Engineer: This site on a bacterial macrophage migration inhibitory factor (MIF) is crowded with lysines, arginines and acids, so a binder must accommodate both charges at close quarters. Ours is an antibody Fv.

The target is: MPYIEVKLAKQASRKQERILTEKLGEAITSVPGKTAAGLMVSISSDEHIYKGGEFLEYGAYVNVVFKTGVTRADCEKFNEAIFTIMEEDLKVPKENVYTTFQYCDDFGVQGKFL

The starting design is: VH: QVQLQESGPGLVKPSETLSLTCTVSGFDNDRDESHWVRQAPGKGLEWLGVIDDRGNSDYNTPFTSRLTISVDTSKNQFSLKLSSVTAADTAVYYCARDNRLGLLHWGQGTLVTVSS VL: EIVLTQSPDFQSVTPKEKVTITCRASQSVIKLLHWYQQKPDQSPKLLIKHATQLLSGIPSRFSGSGSGTDFTLTINSLEAEDAATYYCQQTYTIRETFGQGTKLEIK

This is the structural model for those sequences.
């Protein structure tokens, strides 16, 4: 059930999108109770991203939403995976990536409120 | 069922440009990527590059200066141009289409010989 | 660049034997590794995707295992038509690579 929103300054190729979603799916399995099959990823491109007032040709914002409580250590480990994927595959320097982690008690999944 | 067919000259002179076209027929997903792979006689498979439906391409490192892959979606074709060829570029050239990371659909391959 | 090293380069095998082919990656590719079969004068054929997932229509005697850097293709009871060259491929990076190939011949 985790949800990840990825905003990219530069449009990703189809190959980059597939690699991003596959690697996020593998990385999420290290978080207890999370599976690749339950992961939803949303990708939006051509975002106008500014840092310090400067327009970023390569920039990203990644928001991770978890339903159940996860440990800080699991979040830190998953965060490392995100930054690695952004730099290696999406060519976004670590200094131009922000991540946020949100925790929600309530989720709508498959027409049900959990 | 996707079908791929390579076409182009089988003989190219050294220092000239090798040019091939792959024609895609049958039902196709416009989100699949198109690849070129070659195989020198008696040797293994060598990945050359990829292009997507948006025209974004990437090439194997040794080929970045002399390889161009392009797509013409109006003709259901993608192509390869390899400049400044030598005898080392003699190979069977395959076009292929992936379906979620595996190269599921392959052309028959076409032998291109580089000879004076 | 990620180098994939297959072992062995060549193997002469007897029908009905179990055959194991390995592929070692120079760095982790997680499970983004795929196996192909190529018979003489034919195009390569995808057998296994994502290290372990057998494609529809591929005989169940074929299986794949591994994650990270070490991967194995197994043919549990070799048949004569399995004489071919086998390749591993990684798609962990945008610039993909193939292993050098493993040729199986029937003894």
């Amino acid at each position: 059930m985790p949800y990840i929103e990825v905003k990219l300054a530069k449009q990703a190729s189809r190959k980059q999108e597939r690699i991003l979603t596959e690697k996020l799916g593998e990385a999420i399995t290290s978080v207890p109770g999370k599976t690749a099959a339950g992961l939803m990823v949303s990708i939006s491109s051509d975002e106008h991203i500014y840092k310090g007032g400067e327009f970023l040709e390569y920039g990203a914002y990644v928001n991770v939403v978890f339903k159940t409580g996860v440990t800080r250590a699991d979040c830190e480990k998953f965060n490392e995976a995100i930054f690695t994927i952004m730099e290696e595959d999406l060519k976004v320097p670590k200094e131009n990536v922000y991540t946020t982690f949100q925790y929600c008690d309530d989720f709508g999944v498959q027409g049900k409120f959990l | 069922q996707v079908q791929l067919q390579e076409s182009g000259p089988g003989l190219v002179k050294p220092s000239e440009t090798l040019s091939l076209t792959c024609t895609v027929s049958g039902f196709d997903n416009d989100r699949d990527e198109s690849h070129w792979v070659r195989q020198a006689p008696g040797k293994g498979l060598e990945w050359l590059g990829v292009i997507d439906d948006r025209g974004n391409s990437d090439y194997n490192t040794p080929f970045t200066s002399r390889l161009t892959i392009s797509v013409d979606t109006s003709k259901n074709q993608f192509s390869l141009k390899l400049s400044s060829v030598t005898a080392a570029d003699t190979a069977v050239y395959y076009c292929a289409r992936d379906n979620r990371l595996g190269l599921l659909h392959w052309g028959q391959g076409t032998l291109v010989t580089v000879s004076s | 660049e990620i180098v994939l090293t297959q072992s062995p380069d060549f193997q002469s095998v007897t029908p009905k034997e179990k055959v194991t082919i390995t592929c070692r990656a120079s760095q982790s590719v997680i499970k983004l590794l795929h196996w192909y079969q190529q018979k003489p004068d034919q195009s390569p054929k995808l057998l296994i995707k994502h290290a372990t997932q057998l494609l529809s229509g591929i005989p169940s005697r074929f299986s794949g295992s591994g994650s990270g850097t070490d991967f194995t293709l197994t043919i549990n009871s070799l048949e004569a038509e399995d004489a071919a060259t086998y390749y591993c491929q990684q798609t962990y990076t945008i610039r993909e690579t193939f292993g050098q190939g493993t040729k199986l011949e029937i003894k």

Analyst: All structures and binding effects here are computed, not measured. H: and L: mark the antibody's heavy and light chains, unprefixed residues are the target's, and each chain is numbered sequentially.

Engineer: In which direction does H:D53W push binding?

Analyst: Sharply downward, by prediction. H:Asp53 in CDR-H2 forms a salt bridge with Arg14, which a bulky, neutral tryptophan cannot replace. The variant has no reliable placement, so that explanation is an inference.

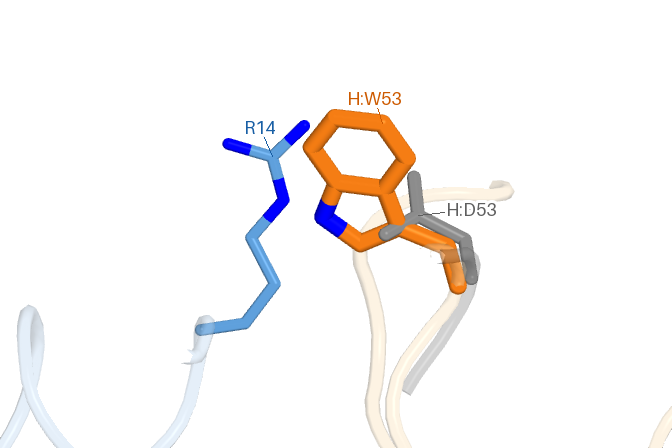
H:D53W laid onto the earlier pose near Arg14, with the old side chain gray, the new orange and the target blue. Each close-up shows one of several predicted models, with close polar atoms joined by dashes; the description keeps to bonds found in a majority of the models.

Engineer: Is L:T93E an upgrade over the incumbent?

Analyst: No, it's a large predicted downgrade. L:Thr93 in CDR-L3 only grazes Lys15 and Ile19, and the glutamate variant cannot be placed confidently. Such faint contacts don't explain the loss.

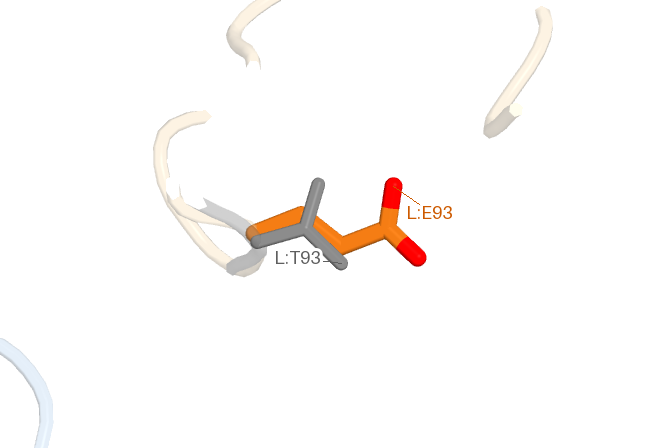
L:T93E, with no target residue close enough to draw.

Engineer: Would you expect L:I94D to loosen the hold?

Analyst: Yes, the modelled hold loosens greatly, leaving the docking uncertain. L:Ile94 rests against Lys15. An acid might seem suited to lysine, but it probably sacrifices nonpolar packing along the lysine's carbon chain.

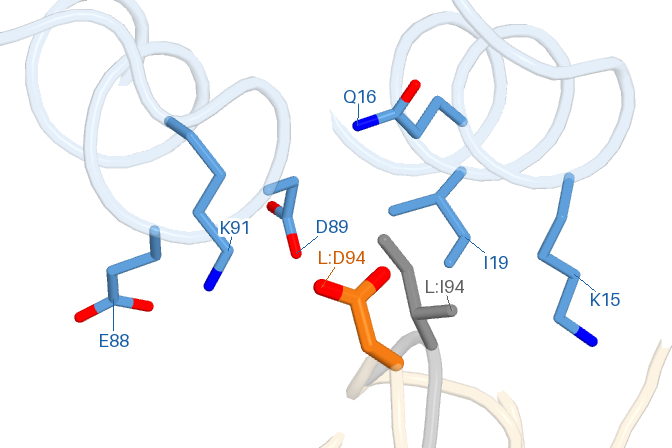
L:I94D laid onto the earlier pose, with neighbours including Lys15, Gln16, Ile19, Glu88 and Asp89.

Engineer: Does the H:R54Y variant outperform the incumbent?

Analyst: No, it's predicted to underperform badly. Despite the like charge of nearby Arg14, H:Arg54 contacts Gln11 and hydrogen-bonds to the Ala12 backbone. Tyrosine yields no dependable pose, perhaps because a rigid ring cannot copy arginine's flexible reach.

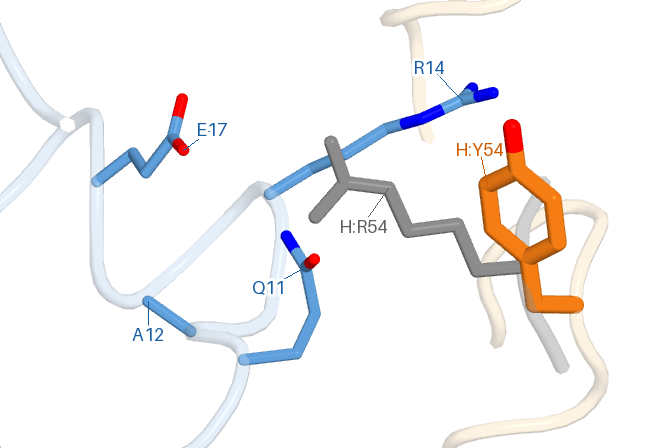
H:R54Y beside Gln11, Ala12, Arg14 and Glu17.

Engineer: Which way does H:R54F push binding?

Analyst: Steeply downward in the prediction, with the pose unresolved. Phenylalanine removes the like charge near Arg14, but its side chain cannot hydrogen-bond to Ala12, which may matter more.

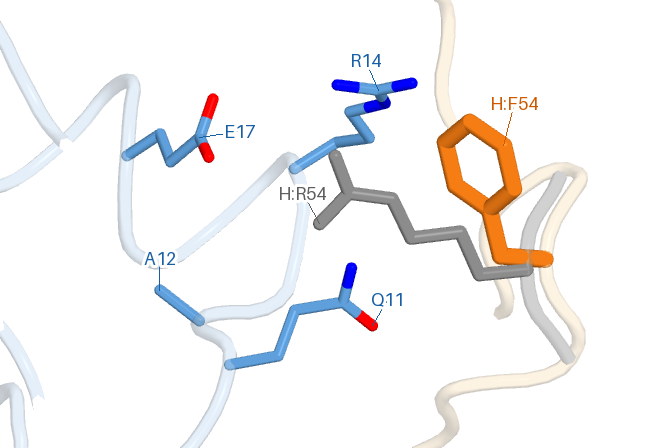
H:R54F laid onto the earlier pose near Gln11, Ala12, Arg14 and Glu17.

Engineer: Is L:I30K an upgrade?

Analyst: No, it's a major computed downgrade, without a trustworthy pose. L:Ile30 in CDR-L1 lies against Lys23 and Glu26. Lysine could pair with the acid, but plausibly repels Lys23 and packs less well.

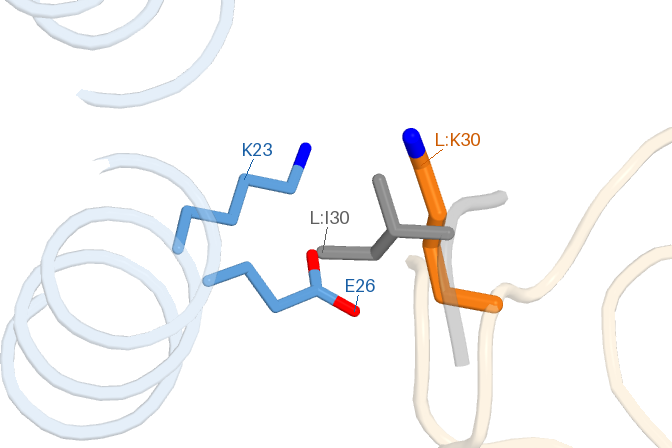
L:I30K beside Lys23 and Glu26.

Engineer: Would L:E96D loosen the hold?

Analyst: No, it's predicted to tighten it, and this variant becomes the incumbent. L:Glu96 both touches Lys15 and forms a salt bridge with it; aspartate keeps only the bridge. The L:Ile94 backbone gains a hydrogen bond to Lys15, while L:Ile30 loses contact with Lys23. The shorter acid may let Lys15 settle closer to CDR-L3.

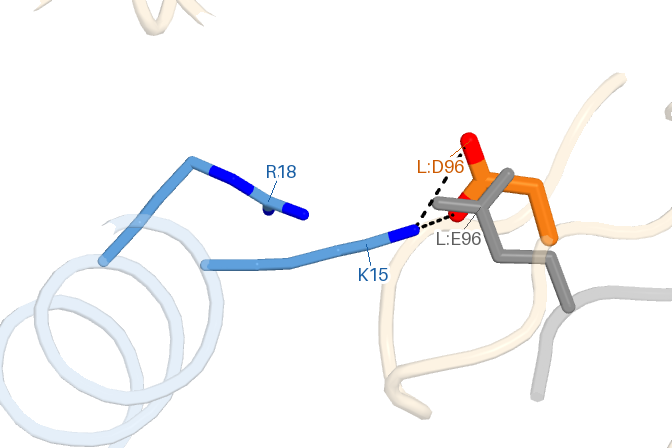
L:E96D beside Lys15 and Arg18.

Engineer: Does adding L:I94Y outperform that incumbent?

Analyst: No, its computed binding is far weaker. L:Ile94 now sits against Gln16 and Ile19 while its backbone bonds to Lys15. Tyrosine gives no credible placement, and may be too large for that arrangement.

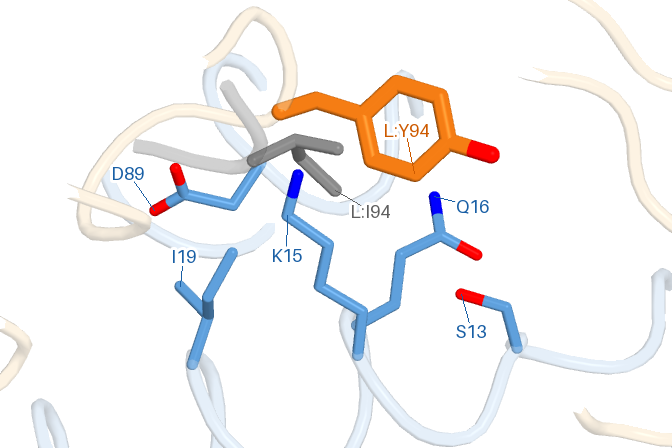
L:I94Y among Ser13, Lys15, Gln16, Ile19 and Asp89.

Engineer: Where does L:Y92Q send binding?

Analyst: Downward, by prediction. L:Tyr92 leans on Lys23 and hydrogen-bonds to it through its own backbone. Glutamine keeps the contact but loses the bond, although L:Ile30 touches Lys23 again. The ring may help position that backbone.

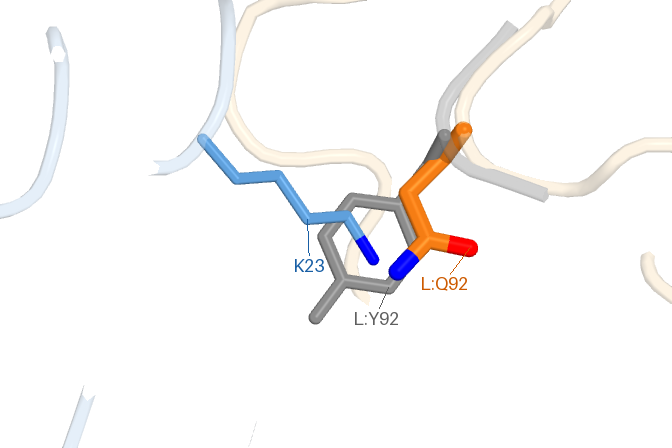
L:Y92Q beside Lys23.

Engineer: Is L:L32Q an upgrade?

Analyst: No, it's a severe predicted downgrade. Leucine and glutamine both contact Glu22, but the L:Tyr92 backbone bond to Lys23 disappears, while H:Asn56 gains a hydrogen bond to Gln11. Leucine possibly supports the neighbouring loop better than a polar amide does.

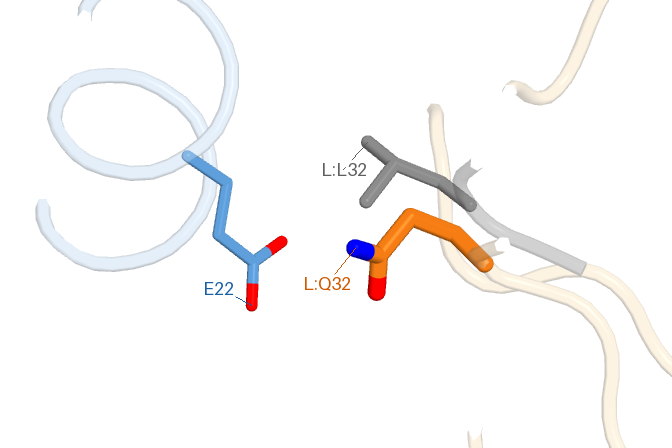
L:L32Q beside Glu22.

Engineer: Would you expect L:I30R to weaken the grip?

Analyst: Yes, the expected grip is much weaker and the pose uncertain. L:Ile30 contacts Glu26 in the incumbent. With both lysine and arginine faring poorly, compact nonpolar packing appears preferable to a long cation here.

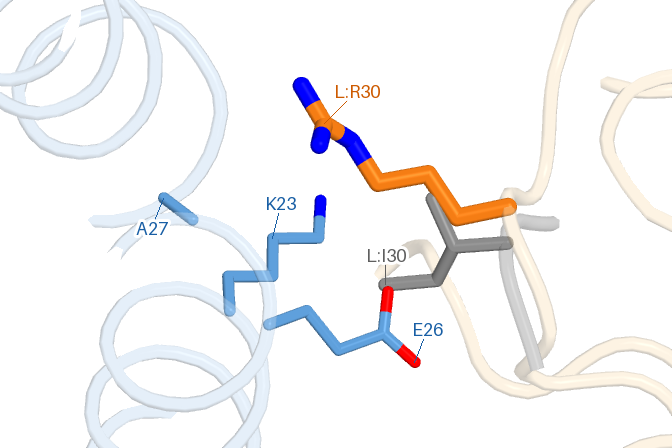
L:I30R beside Lys23, Glu26 and Ala27.

Engineer: Does the H:R54E variant outperform the incumbent?

Analyst: No, predicted binding falls far short, with no reliable docking. H:Arg54 now contacts Gln11 and Arg14, bonds to the Ala12 backbone and forms a salt bridge with Glu17. Glutamate might attract Arg14, but it would face Glu17 and cannot donate that hydrogen bond.

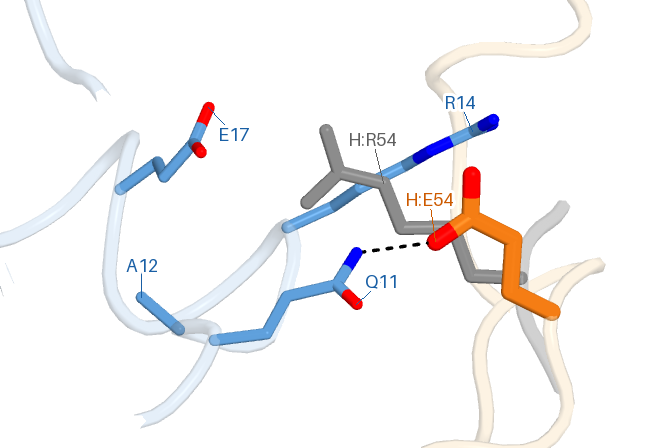
H:R54E beside Gln11, Ala12, Arg14 and Glu17.

Engineer: In which direction does H:D53S move binding?

Analyst: Far downward, as modelled. The salt bridge to Arg14 dwindles to a glancing touch. Elsewhere H:Arg100 gains a salt bridge to Glu22, L:His50 meets Glu22 and L:Ile30 meets Lys23, without compensating. Small and large neutral replacements both lose, suggesting that the charge matters.

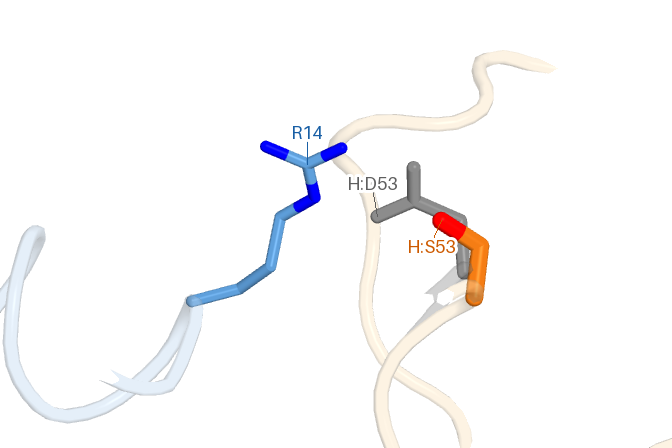
H:D53S beside Arg14.

Engineer: Is H:D52G an upgrade?

Analyst: No, it's a predicted downgrade. H:Asp52 touches Arg14 and hydrogen-bonds to its backbone, whereas glycine makes no lasting contact. The pose shifts: H:Asn29 meets Arg14, and H:Arg31 gains contact with Gln11 and a backbone-to-backbone bond with Arg14. Meanwhile H:Glu33 loses its packing on Arg14 and Lys15 and its bond to the Lys15 backbone. The aspartate seems to keep the heavy chain aligned.

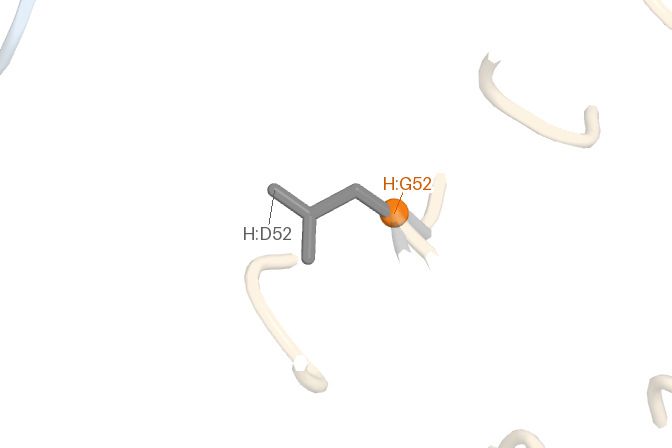
H:D52G, with the old binder laid onto the new pose and no target residue close enough to draw.

Engineer: Would H:D28I loosen the hold?

Analyst: No, the computed hold tightens, and the substitution is carried forward. Neither residue at this CDR-H1 position steadily touches the target. Elsewhere H:Arg54 gains a hydrogen bond to Gln11, H:Arg100 a salt bridge to Glu22 and H:Leu101 contact with Ile19, while H:Glu33 loses its salt bridge with Arg18. The effect is presumably indirect, and the contacts don't establish its cause.

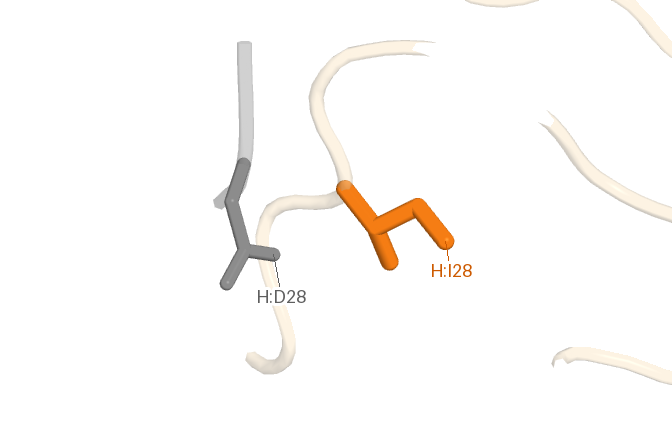
H:D28I, with no target residue close enough to draw.

Engineer: Does adding H:E33N outperform that incumbent?

Analyst: Yes, by a wide predicted margin, making it the new incumbent. H:Glu33 contacts Arg14 and Lys15 and hydrogen-bonds to the Lys15 backbone. Asparagine keeps both Lys15 interactions and drops the Arg14 contact. With the Arg18 bridge already gone, a shorter, neutral amide may supply the bond without the cost of burying an unpaired charge.

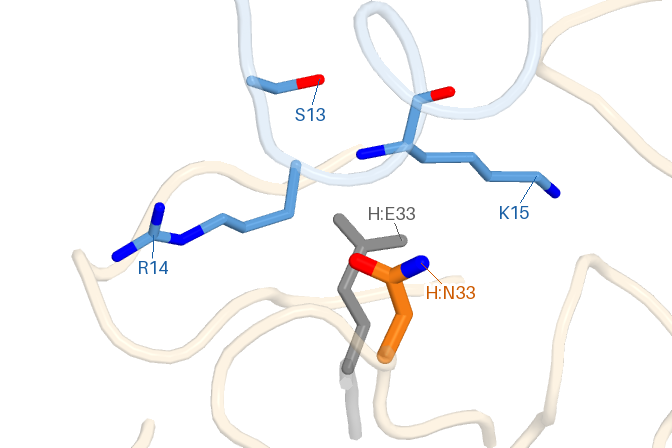
H:E33N beside Ser13, Arg14 and Lys15.

Engineer: Which way does L:T91W push binding?

Analyst: Strongly downward, by prediction, with no settled pose. L:Thr91 merely brushes Ile19. Tryptophan may crowd the surrounding loops, though that light contact cannot confirm it.

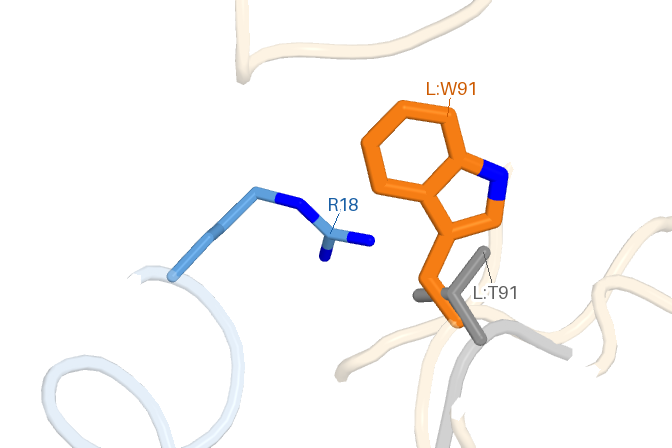
L:T91W beside Arg18.

Engineer: Which design ranks highest overall?

Analyst: The one carrying L:E96D, H:D28I and H:E33N. Its predicted binding is far better than the start's, and its interface is confidently modelled.

Its sequence is: VH: QVQLQESGPGLVKPSETLSLTCTVSGFINDRDNSHWVRQAPGKGLEWLGVIDDRGNSDYNTPFTSRLTISVDTSKNQFSLKLSSVTAADTAVYYCARDNRLGLLHWGQGTLVTVSS VL: EIVLTQSPDFQSVTPKEKVTITCRASQSVIKLLHWYQQKPDQSPKLLIKHATQLLSGIPSRFSGSGSGTDFTLTINSLEAEDAATYYCQQTYTIRDTFGQGTKLEIK

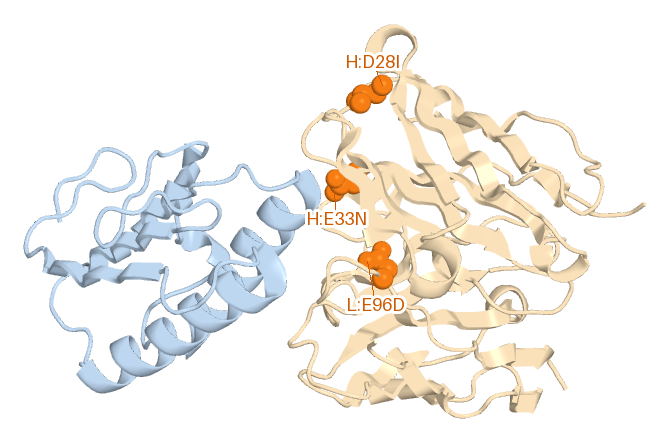
The final complex, with the target pale blue, the binder pale orange and side chains that differ from the start as orange spheres.

Engineer: What does this target want from a binder?

Analyst: The predictions favor precisely placed acids: H:Asp53 pairing with Arg14, H:Asp52 holding that residue's backbone, and the short L:Asp96 pairing with Lys15. They prefer neutral H:Asn33 at the Lys15 backbone, arginine at H:54 beside Gln11, and isoleucine over aspartate at H:28, outside the contact surface.

Along the target helix, they favor nonpolar or aromatic packing, with L:Ile94 at Lys15 and Gln16, and L:Ile30, L:Leu32 and L:Tyr92 around Lys23. The final model also pairs H:Asp32 with Arg18 and H:Arg100 with Glu22, and lays H:Leu101 against the helix, though no variant tests those positions.

They disfavor new aromatic bulk at H:53, H:54, L:91 or L:94, new acids at H:54, L:93 or L:94, long cations at L:30, glutamine at L:32 or L:92, and trimming away either CDR-H2 aspartate at Arg14. A nearby opposite charge is not, by itself, a reason to give up packing or a hydrogen bond.